# Substitutions in a minibinder against a Seinonella peptonophila protein

The starting design is a 69-residue minibinder that lays two helices against a mostly helical site on the Metanogen output domain-containing protein of Seinonella peptonophila.

Target sequence, possibly a single domain: MNTFSLRNYDTLTIEILDTVVKHLGQQELKKILISMTESRVREWESRLLGLSLSEKIVALKEVYSTNDTFMEIEDTDDSLKLIEHNCPFYNIAMEQPILCSVTVSVLTRLLGYQVIREKSFQNGDERCVFRVLQDHPIDPDTYRFSEEHEPPKF

Starting design: MRRSRRSYEDIIRLARRAAELARDSVSPFFVRFLLQLIEELIERADSEEVQEKLRRYARDFAEILRRSQ

The two are predicted to dock like this:
Amino acid sequence: MNTFSLRNYDTLTIEILDTVVKHLGQQELKKILISMTESRVREWESRLLGLSLSEKIVALKEVYSTNDTFMEIEDTDDSLKLIEHNCPFYNIAMEQPILCSVTVSVLTRLLGYQVIREKSFQNGDERCVFRVLQDHPIDPDTYRFSEEHEPPKF
Amino acid sequence: MRRSRRSYEDIIRLARRAAELARDSVSPFFVRFLLQLIEELIERADSEEVQEKLRRYARDFAEILRRSQ
Repeated sequence: MNTFSLRNYDTLTIEILDTVVKHLGQQELKKILISMTESRVREWESRLLGLSLSEKIVALKEVYSTNDTFMEIEDTDDSLKLIEHNCPFYNIAMEQPILCSVTVSVLTRLLGYQVIREKSFQNGDERCVFRVLQDHPIDPDTYRFSEEHEPPKF
Repeated sequence: MRRSRRSYEDIIRLARRAAELARDSVSPFFVRFLLQLIEELIERADSEEVQEKLRRYARDFAEILRRSQ
């Protein structure tokens, strides 16, 4: 894995996002993220139709593998978690935390249950952990882009 | 109104540099993200000239993604 190339992309992407905010404003960036969320849901929604929650997660993990990311599924009696060991947007999300709202919103809508970021690099954790709240079903037809859920603070 | 083309000149310059770097990328995740972002910026640009420049780079990103499949 070439960490040198990944760093160059992170820096450039951060500069592009900062330039969008500087010249177009934060509200325009939000509109862009809403549109990107819709595009991602539209891309995958039909492929997941009729699948159980477990089947959807396996399908999404397979997509993540083909894009050279590492996602682990932790399914215990008490919780269902998606764990990203090598987040490709790590440095970008540190500078623009609203980017994680795209991932949370897409997962929530595709899985049909509220997803939250339980652990994150921004809070000093070793990895990002997305918890699927199976006691909080959502209606994917009425769910909208959800800006950042409050991260755990100590 | 006074949305000048200078507000997009910085974005265009950065998109060009991103396209140059994308030829060396080992991860399509970044290229896909940048393509989506540039496509949204094209729709919001207030100048046909800016749109044309951004479309050129969007085509570069799309081609890179096709080759990585």

The binder's first helix follows the target from Tyr9 to Leu24. Its second sets Phe29, Phe30 and Phe33 against a largely hydrophobic surface that includes target Tyr9, Met36, Phe89, Ile92 and Leu99, and ends its run of contacts with a salt bridge from Arg44 to target Glu28. All structures and outcomes here are computed, with no experiment behind them.

## Design 1: S25N

After S25N, the predicted affinity is much higher than that of the starting design. Ser25, in the loop between the binder's helices, has no lasting contact. Asn25 hydrogen-bonds to target Ser5 and makes a backbone hydrogen bond with target Tyr9, which binder Ser27 now also touches. The longer polar side chain probably anchors the loop. This becomes the current lead.

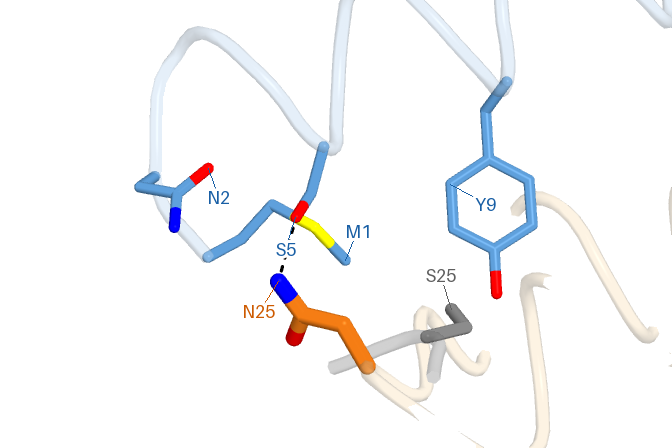
S25N beside target Met1, Asn2, Ser5 and Tyr9, with the old side chain gray, the new one orange and target residues blue. Here and below, any dashes link polar atoms that lie close in one sampled model; a bond that most other predictions lack is treated as absent in the text.

## Design 2: A22I

With A22I, modelled binding goes down sharply, and the lead stands. Ala22, in the first helix, only grazes target Tyr9. Ile22 rests against it, but binder Asn25 loses its hold on target Ser5. The branched side chain may crowd the loop out of position.

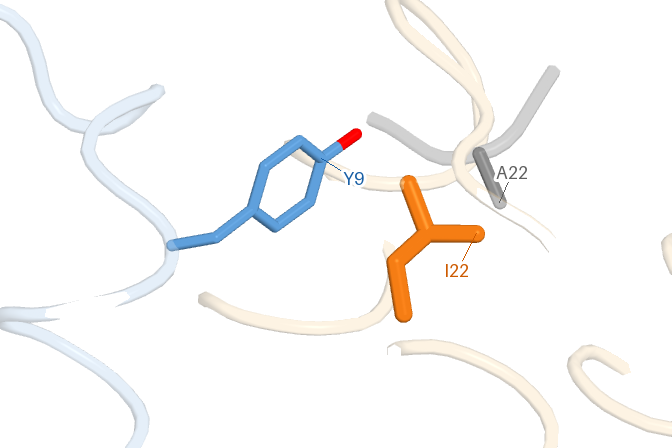
A22I beside target Tyr9.

## Design 3: Q36K

Per the model, Q36K moves binding neither up nor down, so it is not kept. In the second helix, Lys36 preserves glutamine's contact with target Met36 but drops its hydrogen bond to target Arg40. That bond appears dispensable.

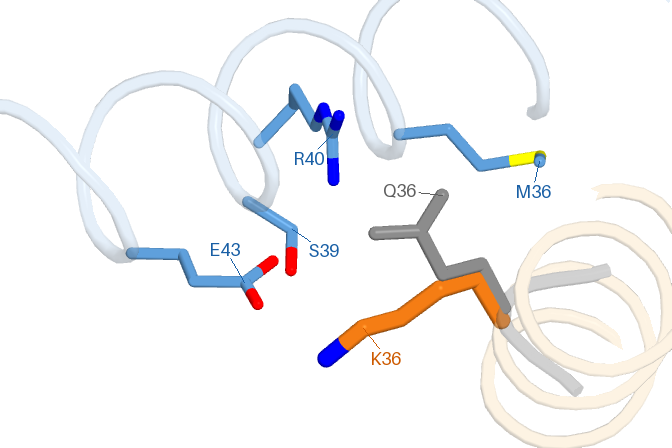
Q36K with target Met36, Ser39, Arg40 and Glu43.

## Design 4: M1P

M1P is predicted to leave binding essentially unchanged, and the lead stays. Neither methionine nor proline at the binder's N-terminus makes a lasting contact with the target.

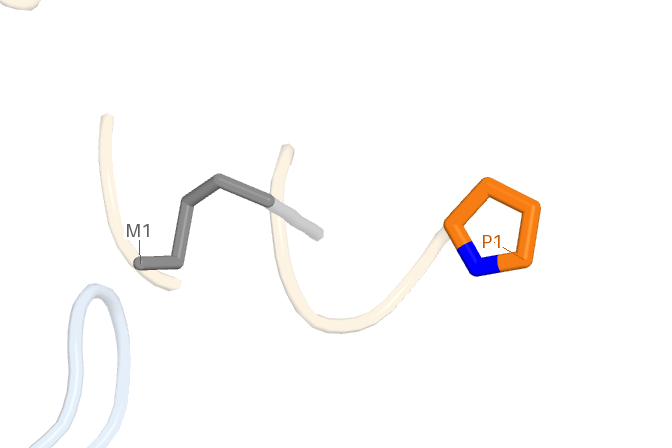
M1P, with the old binder overlaid on the new pose and no target residue near enough to draw.

## Design 5: S27G

After S27G, the expected affinity is far lower, and the substitution is dropped. Loop residue Ser27 lies against target Tyr9 and makes a backbone hydrogen bond with it, whereas Gly27 does neither. Binder Val26 picks up contact with Tyr9, but Asn25 loses its bonds to target Ser5 and Tyr9. Glycine's flexibility plausibly unsettles the whole loop.

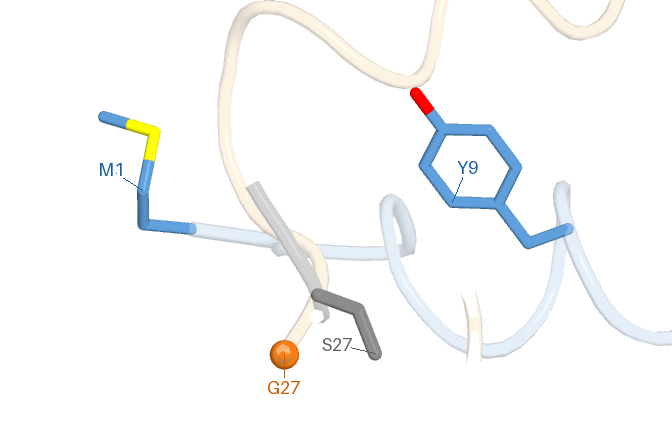
S27G with target Met1 and Tyr9.

## Design 6: L34Y

With L34Y, predicted binding goes up. Leu34, in the second helix, only skims target Thr13 and Ile16. Tyr34 fits against both, reaches target Tyr9 and hydrogen-bonds to Thr13. A ring tipped with a hydroxyl seems well matched to this partly polar patch. The design becomes the current lead.

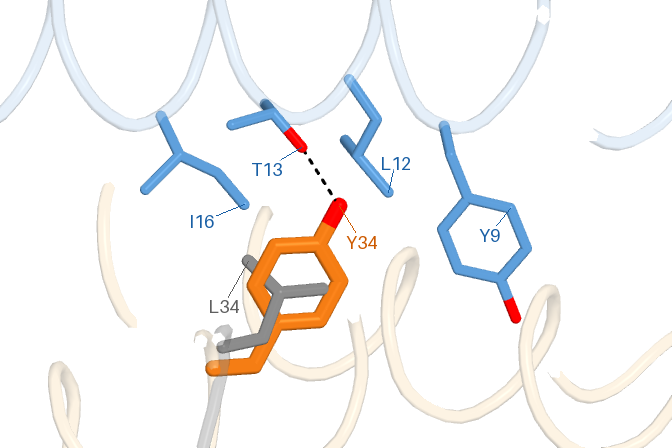
L34Y with target Tyr9, Leu12, Thr13 and Ile16.

## Design 7: Q36K

Per the model, Q36K on the new lead again leaves binding about level, and it is not adopted. Both side chains touch target Met36, presumably through their aliphatic stems, so the group at the tip seems to matter little.

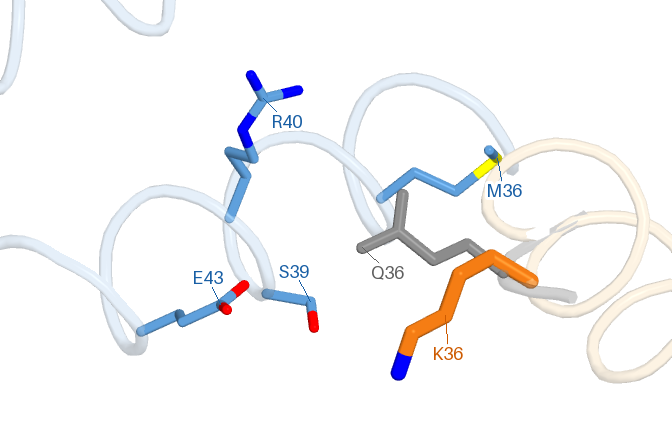
Q36K near target Met36, Ser39, Arg40 and Glu43.

## Design 8: L14A

L14A is predicted to make little difference to binding, so the lead stands. Leu14, in the first helix, meets target Glu15, Ile16 and Thr19, while Ala14 only brushes target Leu12 and Ile16. The lost contacts do not explain the outcome, which suggests that this patch contributes little.

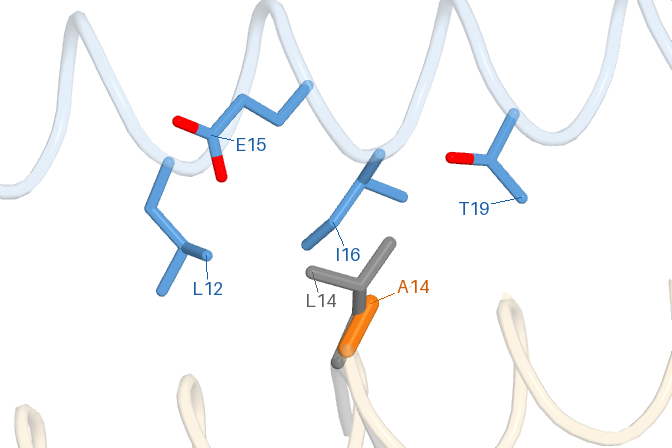
L14A with target Leu12, Glu15, Ile16 and Thr19.

## Design 9: F30L

After F30L, the computed affinity is much lower, and Phe30 stays. Its ring, early in the second helix, sits among target Leu6, Tyr9, Thr13, Pro88 and Ile92. Leu30 reaches only target Tyr9 and Phe89, and the binder's loop loses the hydrogen bonds from Asn25 to Ser5 and from Ser27 to Tyr9. Leucine probably underfills the pocket, letting the neighboring loop shift.

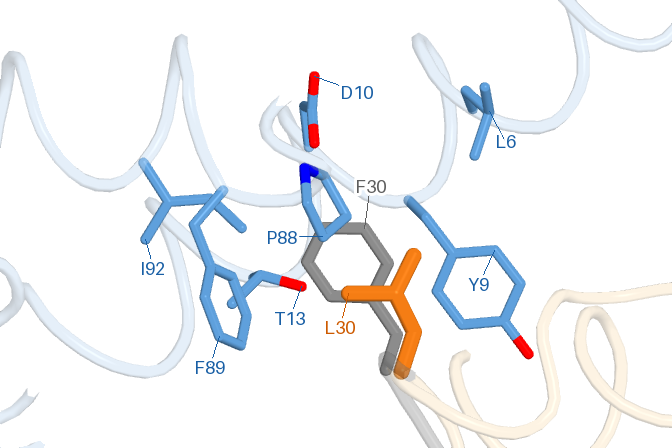
F30L with target Leu6, Tyr9, Asp10, Thr13, Pro88, Phe89 and Ile92.

## Design 10: V31Y

With V31Y, modelled binding stays put, as does the lead. Tyr31, in the second helix, turns valine's faint contact with target Tyr9 into a fuller one. Other binder residues already surround Tyr9, so more coverage may add little.

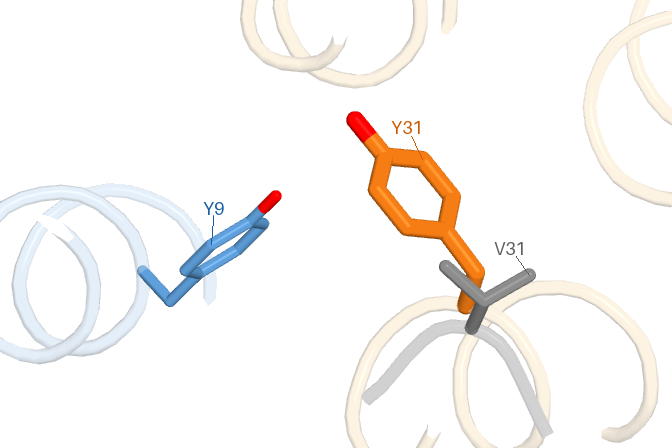
V31Y beside target Tyr9.

## Design 11: M1N, R3F and E40P

Per the model, M1N, R3F and E40P together move binding upward, giving a new current lead. In the binder's N-terminal tail, where Met1 and Arg3 have no lasting contacts, Asn1 grazes target Leu24 and Phe3 settles against target His23 and Leu24. In the second helix, Pro40 keeps glutamate's contact with target Ile32 but gives up its hydrogen bond to target Ser35. The new aromatic contact could help, though proline usually strains a helix and the gain cannot be assigned to any one substitution.

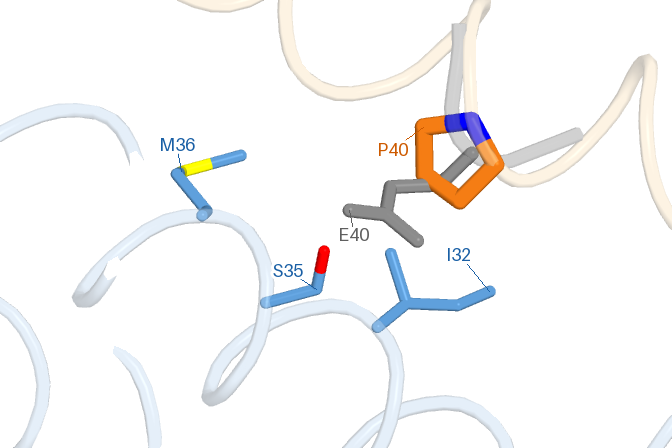
E40P with target Ile32, Ser35 and Met36.

## Design 12: Y34L

Y34L is predicted to weaken binding greatly, so the lead keeps tyrosine. Leu34 retains contact with target Tyr9 but loses Ile16 and Thr13, including the hydrogen bond. Binder Ser27 and Arg32 also lose their bonds to target Tyr9 and Asn67, respectively. The reversal supports design 6 and suggests that Tyr34 helps seat its neighbors.

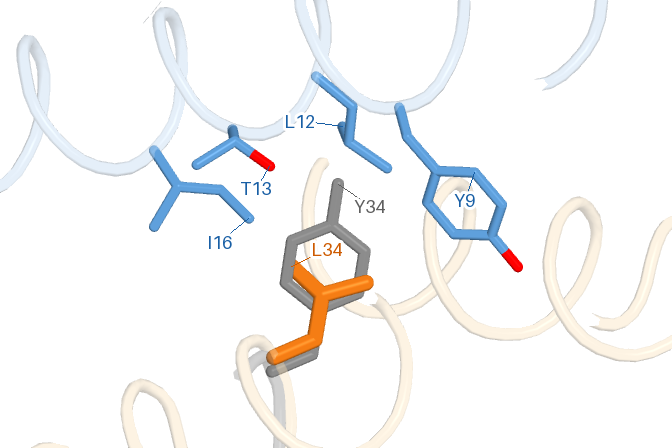
Y34L with target Tyr9, Leu12, Thr13 and Ile16.

## Design 13: D10N

After D10N, the predicted affinity is about the same, and the lead is unchanged. Asp10, in the first helix, hydrogen-bonds to target His23, whereas Asn10 only brushes target Thr19 and His23. Binder Phe3 and Ser7 also leave His23 while other contacts form, so this edge seems able to rearrange at little cost.

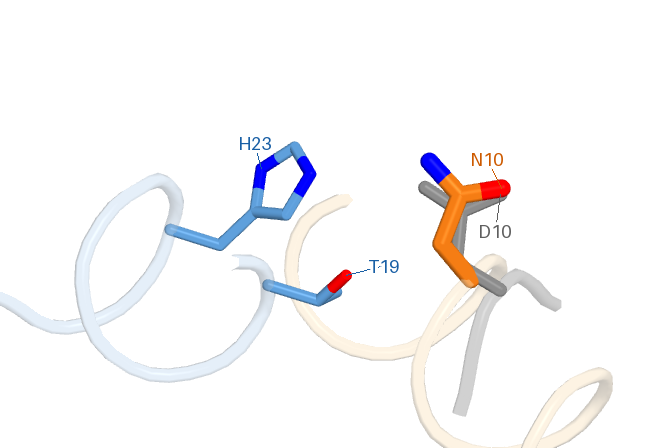
D10N with target Thr19 and His23.

## Design 14: P28V

With P28V, computed binding holds steady, and Pro28 is retained. At the start of the second helix, both residues lie against target Asn67 and Asp68. Either compact nonpolar side chain appears adequate.

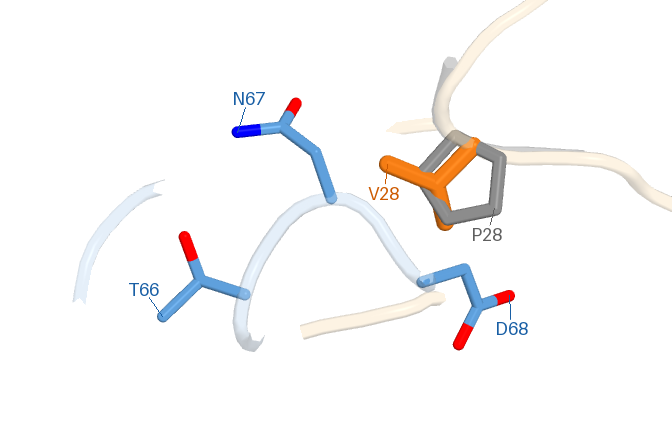
P28V with target Thr66, Asn67 and Asp68.

## Design 15: R44I

Per the model, R44I shifts binding in neither direction, so it is not carried forward. Arg44, in the second helix, forms a salt bridge with target Glu28 and touches target Ile32. Ile44 trades these for target Leu24. The hydrophobic contact may compensate, or the salt bridge may be worth little.

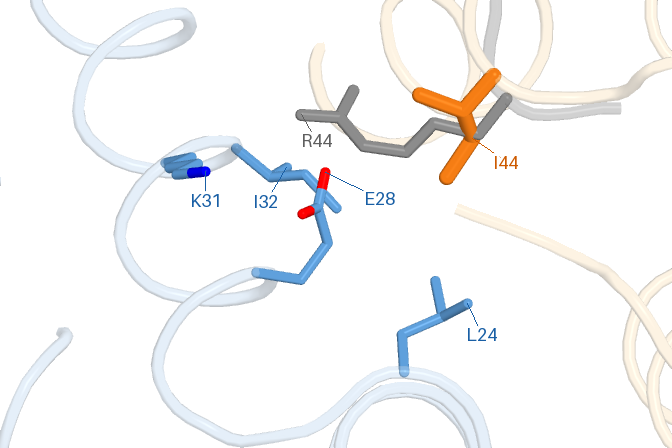
R44I with target Leu24, Glu28, Lys31 and Ile32.

## Design 16: N1M, F3R and Y34L

N1M, F3R and Y34L together are predicted to weaken binding severely, and the lead stands. The binder's tail lets go of target His23 and Leu24, and position 34 again loses target Thr13 and Ile16. Since Y34L alone produces a large predicted drop, this design cannot show what the tail contributes.

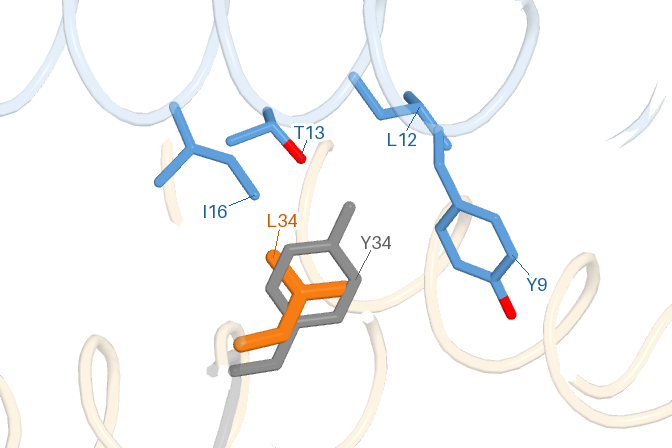
Y34L near target Tyr9, Leu12, Thr13 and Ile16.

## Design 17: F33A

After F33A, the expected affinity is far lower, and Phe33 stays. From the second helix, its ring spans target Thr13, Met36, Phe89 and Leu99, while Ala33 makes only glancing contact with Met36. The methyl group probably leaves a hydrophobic cavity unfilled.

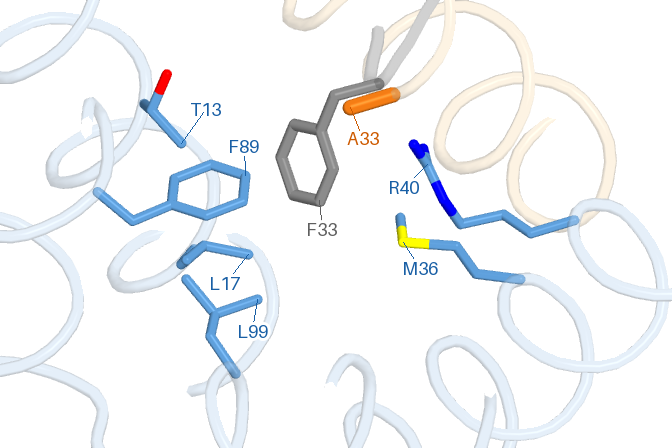
F33A with target Thr13, Leu17, Met36, Arg40, Phe89 and Leu99.

## The final design

Design 11 is the best overall, carrying S25N, L34Y, M1N, R3F and E40P. It is predicted to bind far better than the starting design, and its interface is modelled with confidence.

Final sequence: NRFSRRSYEDIIRLARRAAELARDNVSPFFVRFYLQLIEPLIERADSEEVQEKLRRYARDFAEILRRSQ

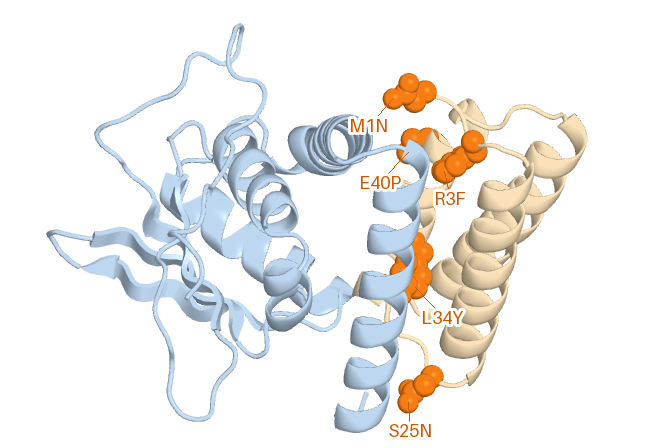
The final complex, with the target pale blue, the binder pale orange and side chains that differ from the start as orange spheres.

## What the predictions favor

The predictions favor large aromatic side chains at binder positions 30, 33 and 34. Phe30 fills the pocket near target Tyr9, Pro88 and Ile92, Phe33 reaches target Met36, Phe89 and Leu99, and Tyr34 covers target Ile16 while hydrogen-bonding to Thr13. They also favor a polar loop held against target Ser5 and Tyr9 by binder Asn25 and Ser27.

The changes to avoid are smaller side chains at those aromatic positions, glycine at 27 and isoleucine in place of the small Ala22. Each brings a large predicted loss, and most also break hydrogen bonds made by the loop.

Binder positions 10, 14, 28, 31, 36 and 44 tolerate the substitutions tried, so gaining or losing a contact there need not change predicted binding. Asn1, Phe3 and Pro40 are favored as a set, with their separate contributions unresolved.